Designing a minibinder against the flagellar protein FliT

The target is the flagellar protein FliT: MDRQIVMIDSAARSMQEMLLLPRDEALDIITRALLDELGDRNTRLENVLRSSKAEQTAFLRGVVGKVEASLRQKDEYDEDAVSRGIQKIMKIWHESWSLGTH

The starting design is an 84-residue minibinder: SGKFLRKLLSVLIELIETGDVEKAEREYEEVLKETKKEGTPEDVIRVKEAFLIILMLLVMGMPKAAEAYLRRLEKEIEEEEAAA

The predicted pose of the binder on its target:
Amino acid sequence: MDRQIVMIDSAARSMQEMLLLPRDEALDIITRALLDELGDRNTRLENVLRSSKAEQTAFLRGVVGKVEASLRQKDEYDEDAVSRGIQKIMKIWHESWSLGTH
Amino acid sequence: SGKFLRKLLSVLIELIETGDVEKAEREYEEVLKETKKEGTPEDVIRVKEAFLIILMLLVMGMPKAAEAYLRRLEKEIEEEEAAA
């Protein structure tokens, strides 16, 4: 329980830092992507919880896709940095998800 | 200041209890708007971070961890209020 909270908190902070943006703005982008993906799927939180690994991966990919879309609209867009950041976000999130759902 | 996080705690408790993401989003935006107007940039970051962490924990199927995180936040707020 406490370990899972620490892992999730660490992953969230790492994702914010890898976006190479002010922390305030990075938090907004990630939070908006999560909320929008939940809305697009018309999905209750409990349905995501009971999803297969394939469905969880698709959800994560959708969240990351929305993060990328938001970054592409920024005045300062570095495609290589964004691509590396997205790959790291997917890895960290997937690892955290595996620990949380064990 | 801990008052903004305390307002957010009410939003997060209800989200955990009901799963009503749409209501939680609306109330979060209200807390955030107030925090931007009356708080510091650090207050804003604390509010945004707490909402994101709870949302992530709930999406990952960890409601007991979300409850534990809320208890930690509540304790931090109480300690800050006692120190003031």
């Amino acid at each position: 329980m406490d370990r899972q909270i620490v892992m999730i908190d660490s992953a969230a902070r790492s994702m914010q830092e890898m976006l190479l943006l002010p922390r305030d703005e990075a938090l907004d982008i990630i939070t908006r992507a999560l909320l929008d993906e939940l809305g697009d799927r018309n999905t209750r939180l409990e349905n995501v919880l009971r999803s297969s690994k394939a469905e969880q991966t698709a959800f994560l990919r959708g969240v990351v896709g929305k993060v990328e879309a938001s970054l592409r609209q920024k005045d300062e867009y570095d495609e290589d940095a964004v691509s590396r950041g997205i790959q790291k976000i997917m890895k960290i999130w997937h690892e955290s998800w595996s620990l949380g759902t064990h | 200041s801990g008052k903004f996080l305390r307002k957010l705690l009410s939003v997060l408790i209800e989200l955990i209890e009901t799963g009503d993401v749409e209501k939680a989003e609306r109330e979060y935006e209200e807390v955030l708007k107030e925090t931007k107007k009356e708080g510091t940039p650090e207050d804003v970051i604390r509010v945004k971070e707490a909402f994101l962490i709870i949302l992530m924990l709930l999406v990952m199927g960890m409601p007991k961890a979300a409850e534990a995180y809320l208890r930690r936040l509540e304790k931090e707020i109480e300690e800050e209020e006692a120190a003031a």

Every structure and outcome here is a computed prediction, and nothing has been measured.

The first variant carries L58M, in the binder's third helix, where the leucine rests against the target's L45. The mutation is predicted to be tolerated, with no real gain, so the starting design remains the current lead. Methionine reaches the same target leucine, although binder K48 loses its hydrogen bond to the backbone of target D24. One hydrophobic side chain probably stands in adequately for another of similar size.

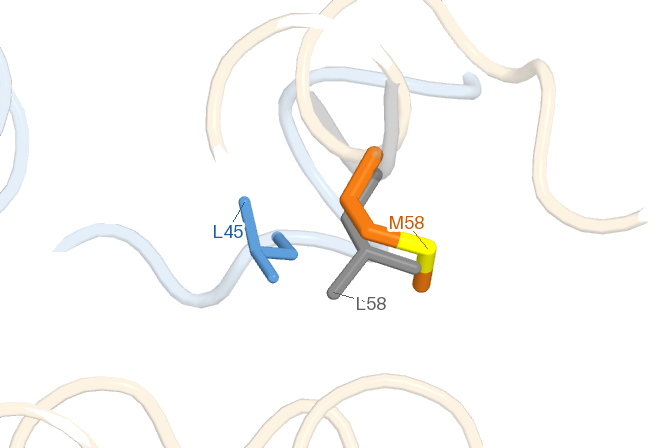
L58M beside target L45, with the old side chain in gray, the new one in orange and the target's residues in blue. Only one of the repeated predictions is pictured each time, with dashes for its possible hydrogen bonds; some don't hold up in repeat predictions, and the text doesn't count them.

Next, I54F and R72Y put aromatic rings into the binder's third and fourth helices. I54 has no consistent contact with FliT, and R72 only grazes the target's I5. Together they are predicted to be severely damaging, and the binder can no longer be placed on the target with confidence. A bulkier residue at 54 might disturb the binder's own packing, but the effects of the two mutations cannot be separated.

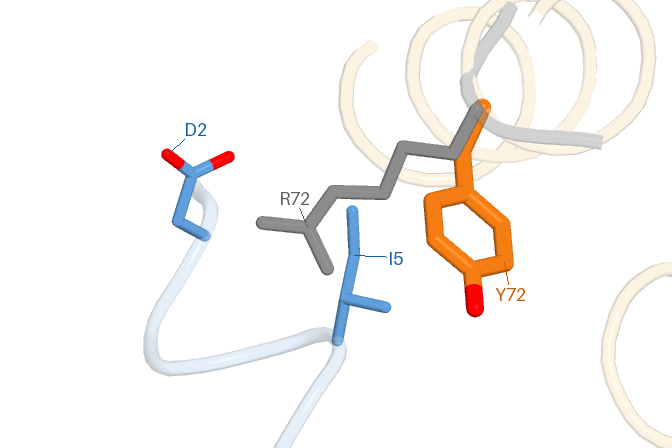
R72Y near target D2 and I5, with the variant superimposed on the earlier design's pose.

Another pair, E49I and L52Y, changes the third helix. Binder E49 forms salt bridges with the target's R13 and R23, touches its L27 and lies near the like charge of its D9, while binder L52 sits against target I30. This variant is also predicted to be highly damaging, and no reliable binding pose emerges. Isoleucine cannot pair with the arginines, and tyrosine may be too large for the space that leucine fills. Either change could be responsible.

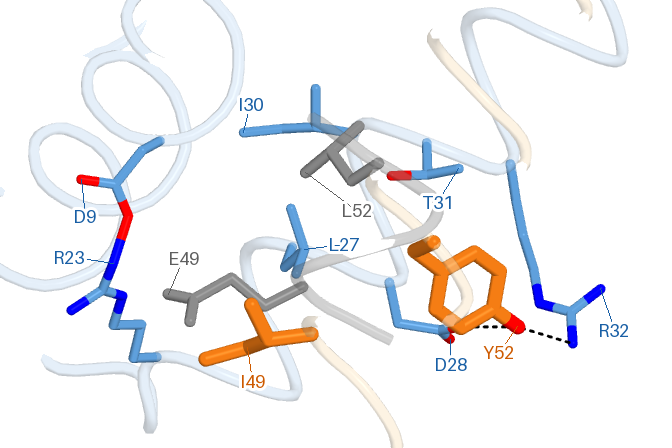
L52Y and E49I among target residues including D9, R23, L27 and I30.

K64P replaces a lysine near the start of the binder's fourth helix that touches the target's M1. The prediction is that it is tolerated without being an improvement, and it is not kept. Proline still touches that methionine, while the salt bridge from binder E29 to target R32 disappears. Proline often fits in the first turn of a helix, where its missing backbone hydrogen matters little, which may be why it does no evident harm.

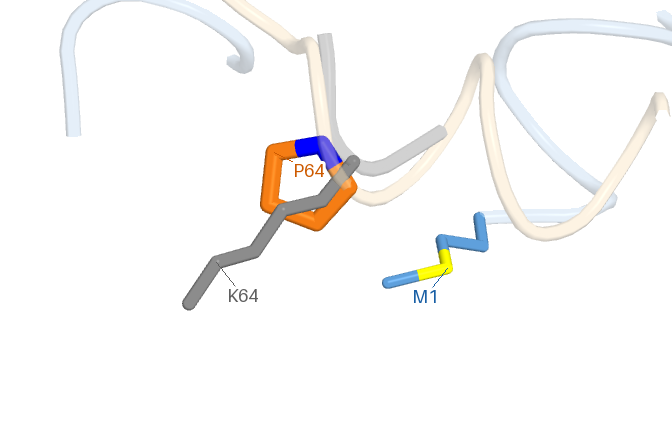
K64P next to target M1.

The following variant combines E29Q, in the second helix, with G61I, in the loop after the third. Binder E29 makes that salt bridge with target R32, and G61 lightly brushes target L49. The combination is predicted to be very damaging, leaving the binder's position on FliT uncertain. Glycine allows turns that are difficult for isoleucine, so strain in the loop is plausible. The previous variant lost the same salt bridge at little cost, which also points toward G61I, although neither mutation is tested alone.

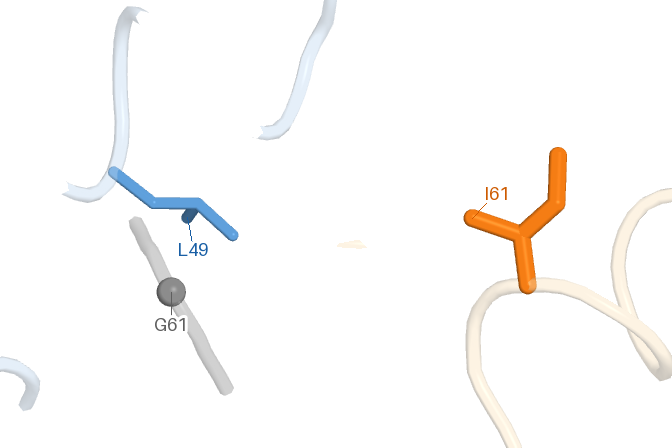
G61I near target L49, with the variant overlaid on the earlier design's pose.

I45S changes a residue early in the binder's third helix, where isoleucine lies against the target's R23 and D24. This single mutation is predicted to be severely damaging. The model finds no dependable pose, so there are no new contacts to inspect. Even charged residues have carbon atoms that a hydrophobic neighbor can cover, and serine is probably too small and polar to do that here.

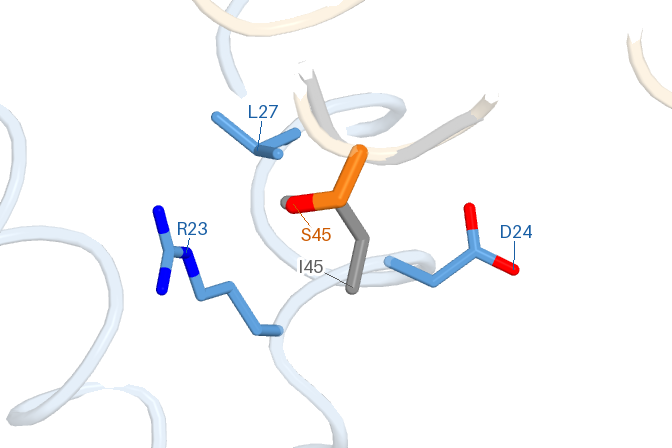
I45S with target R23, D24 and L27, with the variant superimposed on the earlier design's pose.

Position 45 changes again in I45T, now paired with L58I. In the current lead, I45 meets target R23 and D24, and L58 meets target L45. The pair is predicted to be strongly damaging. T45 keeps only the contact with target R23, I58 still reaches target L45, and binder E49 loses its salt bridge to target R13. Both variants at 45 fit a need for a larger hydrophobic side chain, though the altered branching at 58 could also contribute here.

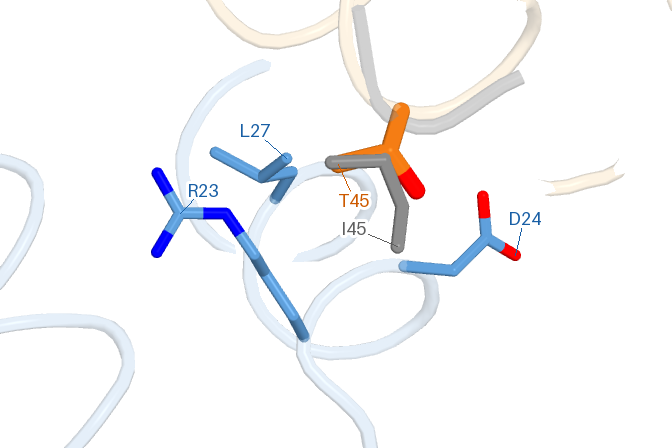
I45T beside target R23, D24 and L27.

A65K lengthens a fourth-helix residue that only skims the target's M1, Q4 and I5. It is predicted to be tolerated, about level with the current lead, which stays in place. The lysine forms a salt bridge with target D2 and a hydrogen bond with target Q4. Elsewhere, binder E49 loses contact with target R13 and L27, and binder M60 with target W93. The gains near the start of FliT's chain seem to be offset by these losses.

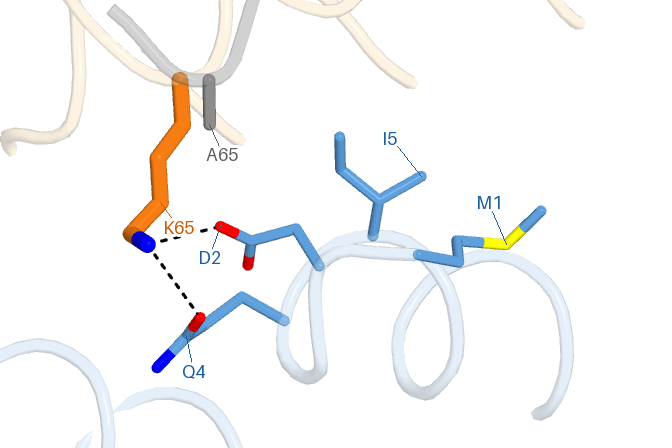
A65K with target M1, D2, Q4 and I5.

M60F alters the end of the binder's third helix, where methionine nestles among the target's I8, W93, S96 and W97. The mutation is predicted to be advantageous, and this variant becomes the current lead. Phenylalanine has the same neighbors, so the likely benefit is in the fit, with a rigid, flat ring suiting a tryptophan-lined site better than a flexible chain does. Other contacts adjust too. Binder T18 gains a backbone hydrogen bond to target R44 and binder A65 settles against target Q4, while binder V59 loses touch with target L38.

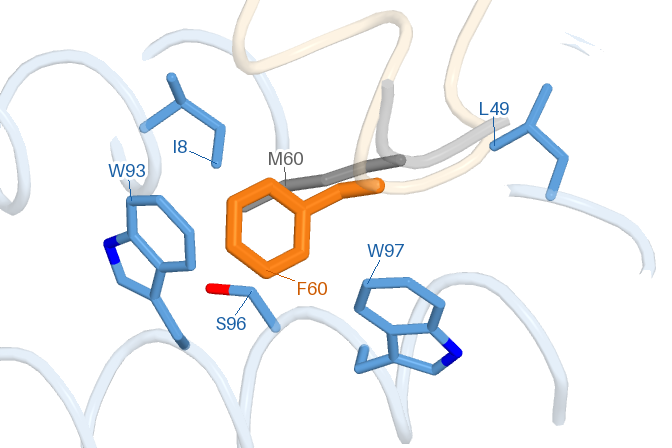
M60F among target I8, L49, W93, S96 and W97.

With F60 in place, V59I adds a carbon to the neighboring binder residue, a valine that touches target W97. Small as it is, the change is predicted to be highly damaging. The isoleucine meets target V48 and F59 instead, and the binder shifts on FliT, losing the hydrogen bond from its T18 to target R44 and the salt bridge from its E25 to target R32. In this sequence, the extra bulk may only fit if the binder moves.

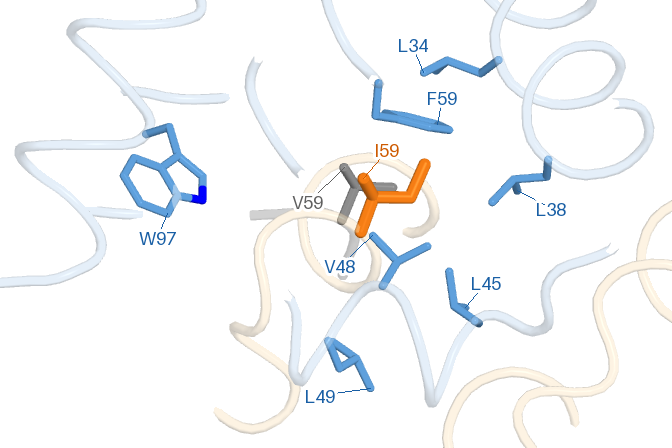
V59I with target residues including L34, V48, F59 and W97.

The next variant makes V59I together with R72E. In the current lead, V59 contacts target W97 and R72 lies against target I5. This combination is predicted to be advantageous, so the current lead now carries V59I, M60F and R72E. Here I59 keeps target W97 and adds target L34 and F59, filling out a hydrophobic patch. E72 has no lasting contact with FliT, and the hydrogen bond from binder T18 is again lost.

R72E is the only difference from the previous variant, so it accounts for the reversal, but the contacts do not show how. Dropping the arginine's contact might let the binder settle in a way that accommodates isoleucine. Whether R72E would help alone is unknown.

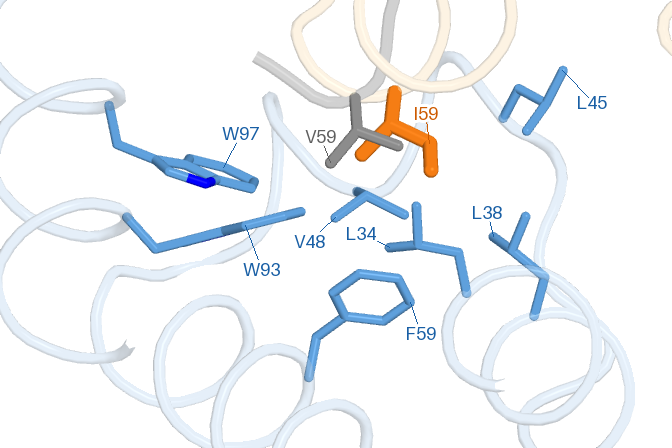
V59I in the variant with R72E, shown with target residues including L34, F59, W93 and W97.

L52I swaps the binder leucine that rests on target I30 for its isomer. The swap is predicted to be severely damaging, and no trustworthy pose remains. Isoleucine is similarly hydrophobic but branches closer to the backbone, so shape probably matters at this point on the third helix. That reading also fits the earlier variant containing L52Y.

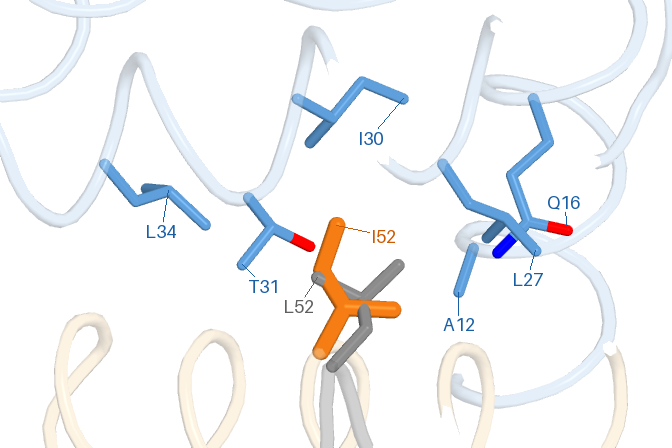
L52I surrounded by target A12, Q16, L27, I30, T31 and L34.

In the loop between the binder's third and fourth helices, M62N replaces a methionine that contacts the target's Q4, M7, I8 and G100. It is predicted to be damaging. Asparagine makes only glancing contact with target Q4 and G100, while binder F60 loses target I8 and binder A65 loses target Q4. A short polar side chain apparently cannot fill this partly hydrophobic site, and the packing around it loosens.

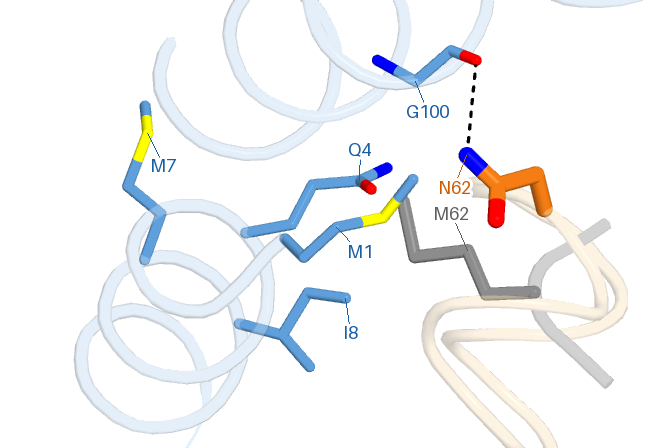
M62N with target M1, Q4, M7, I8 and G100.

A65K is now tried on the current lead, in which the alanine sits against target Q4. In this setting it is predicted to be strongly damaging. Lysine again makes a salt bridge with target D2 and a hydrogen bond with target Q4, and some packing is gained elsewhere. However, binder L15, I45 and Y69 lose their contacts with target L45, R23 and I5, respectively. In both A65K variants the new polar bonds come with losses elsewhere, and here those losses appear to cost more.

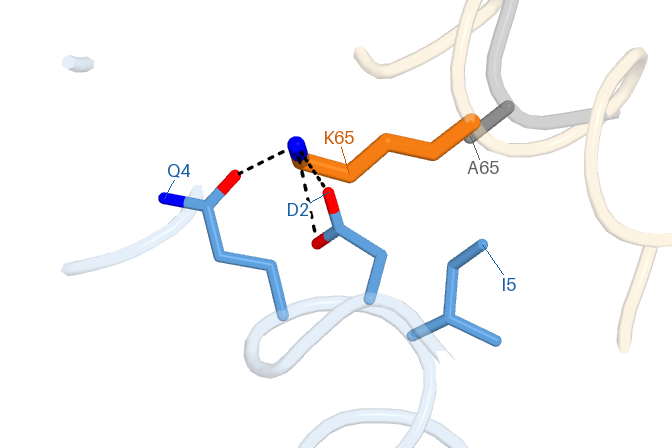
A65K beside target D2, Q4 and I5.

M62F returns to the binder's loop methionine and its contacts with target Q4, M7, I8 and G100. Phenylalanine is predicted to be tolerated, with no clear advantage, so the current lead keeps methionine. The ring preserves all of those contacts. Taken with M62N, this suggests that the site needs hydrophobic bulk but accepts more than one shape.

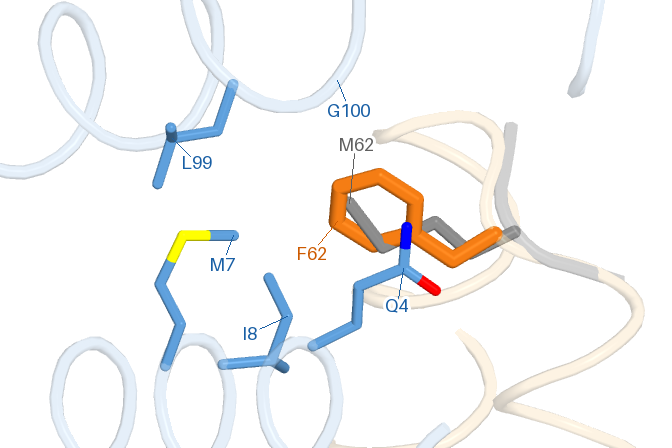
M62F among target Q4, M7, I8, L99 and G100.

K23R and I53T change the binder's second and third helices. K23 makes no regular contact with FliT, whereas I53 lies against the target's I8 and D9. The variant is predicted to be very damaging. Neither new residue holds a contact with the target, and binder M56 and A65 lose target A12 and Q4, respectively. The loss of hydrophobic packing at 53 is the likelier cause, since K23R keeps its charge and stays off the interface, but no variant separates the two.

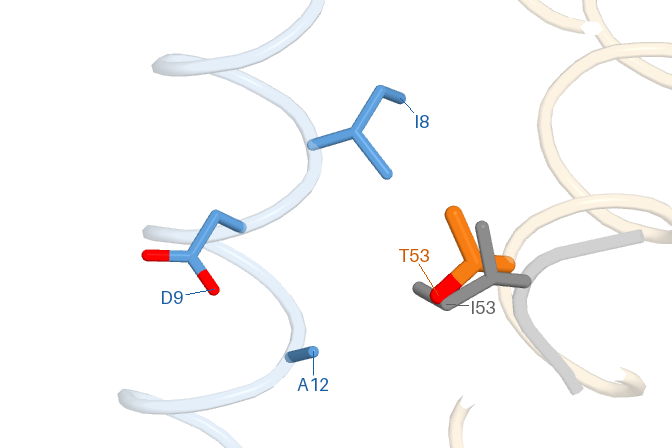
I53T near target I8, D9 and A12.

The best design overall carries V59I, M60F and R72E, and is predicted to improve on the start, with a confidently modelled interface: SGKFLRKLLSVLIELIETGDVEKAEREYEEVLKETKKEGTPEDVIRVKEAFLIILMLLIFGMPKAAEAYLRELEKEIEEEEAAA

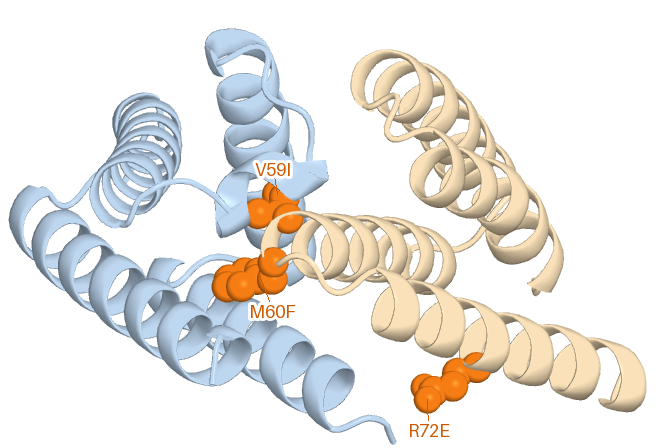
The whole final complex, with the target in pale blue, the binder in pale orange and the side chains changed by V59I, M60F and R72E as orange spheres.

The predictions favor a binder whose third helix presents a broad hydrophobic face to FliT. An aromatic ring at binder position 60 suits the site formed by target I8, W93, S96 and W97. Isoleucine at 59 reaches target L34, F59 and W97, but is favored only alongside R72E. Binder F51, L55, M56 and L57 extend this face, though none is varied. Position 52 appears to want leucine's shape, and 53 is probably best left as isoleucine. Position 58 accepts leucine or methionine, and loop position 62 wants a large hydrophobic residue such as methionine or phenylalanine.

Toward the start of that helix, the favored design keeps isoleucine at 45 against target R23, with complementary charges nearby: binder K48 pairs with target D24 and D28, and binder E49 with target R13 and R23. The predictions argue against small polar residues at binder positions 45 and 62, and probably 53, and suggest caution about replacing the loop glycine at 61. They also give no reason to put lysine at 65, where an added salt bridge comes with the loss of existing contacts.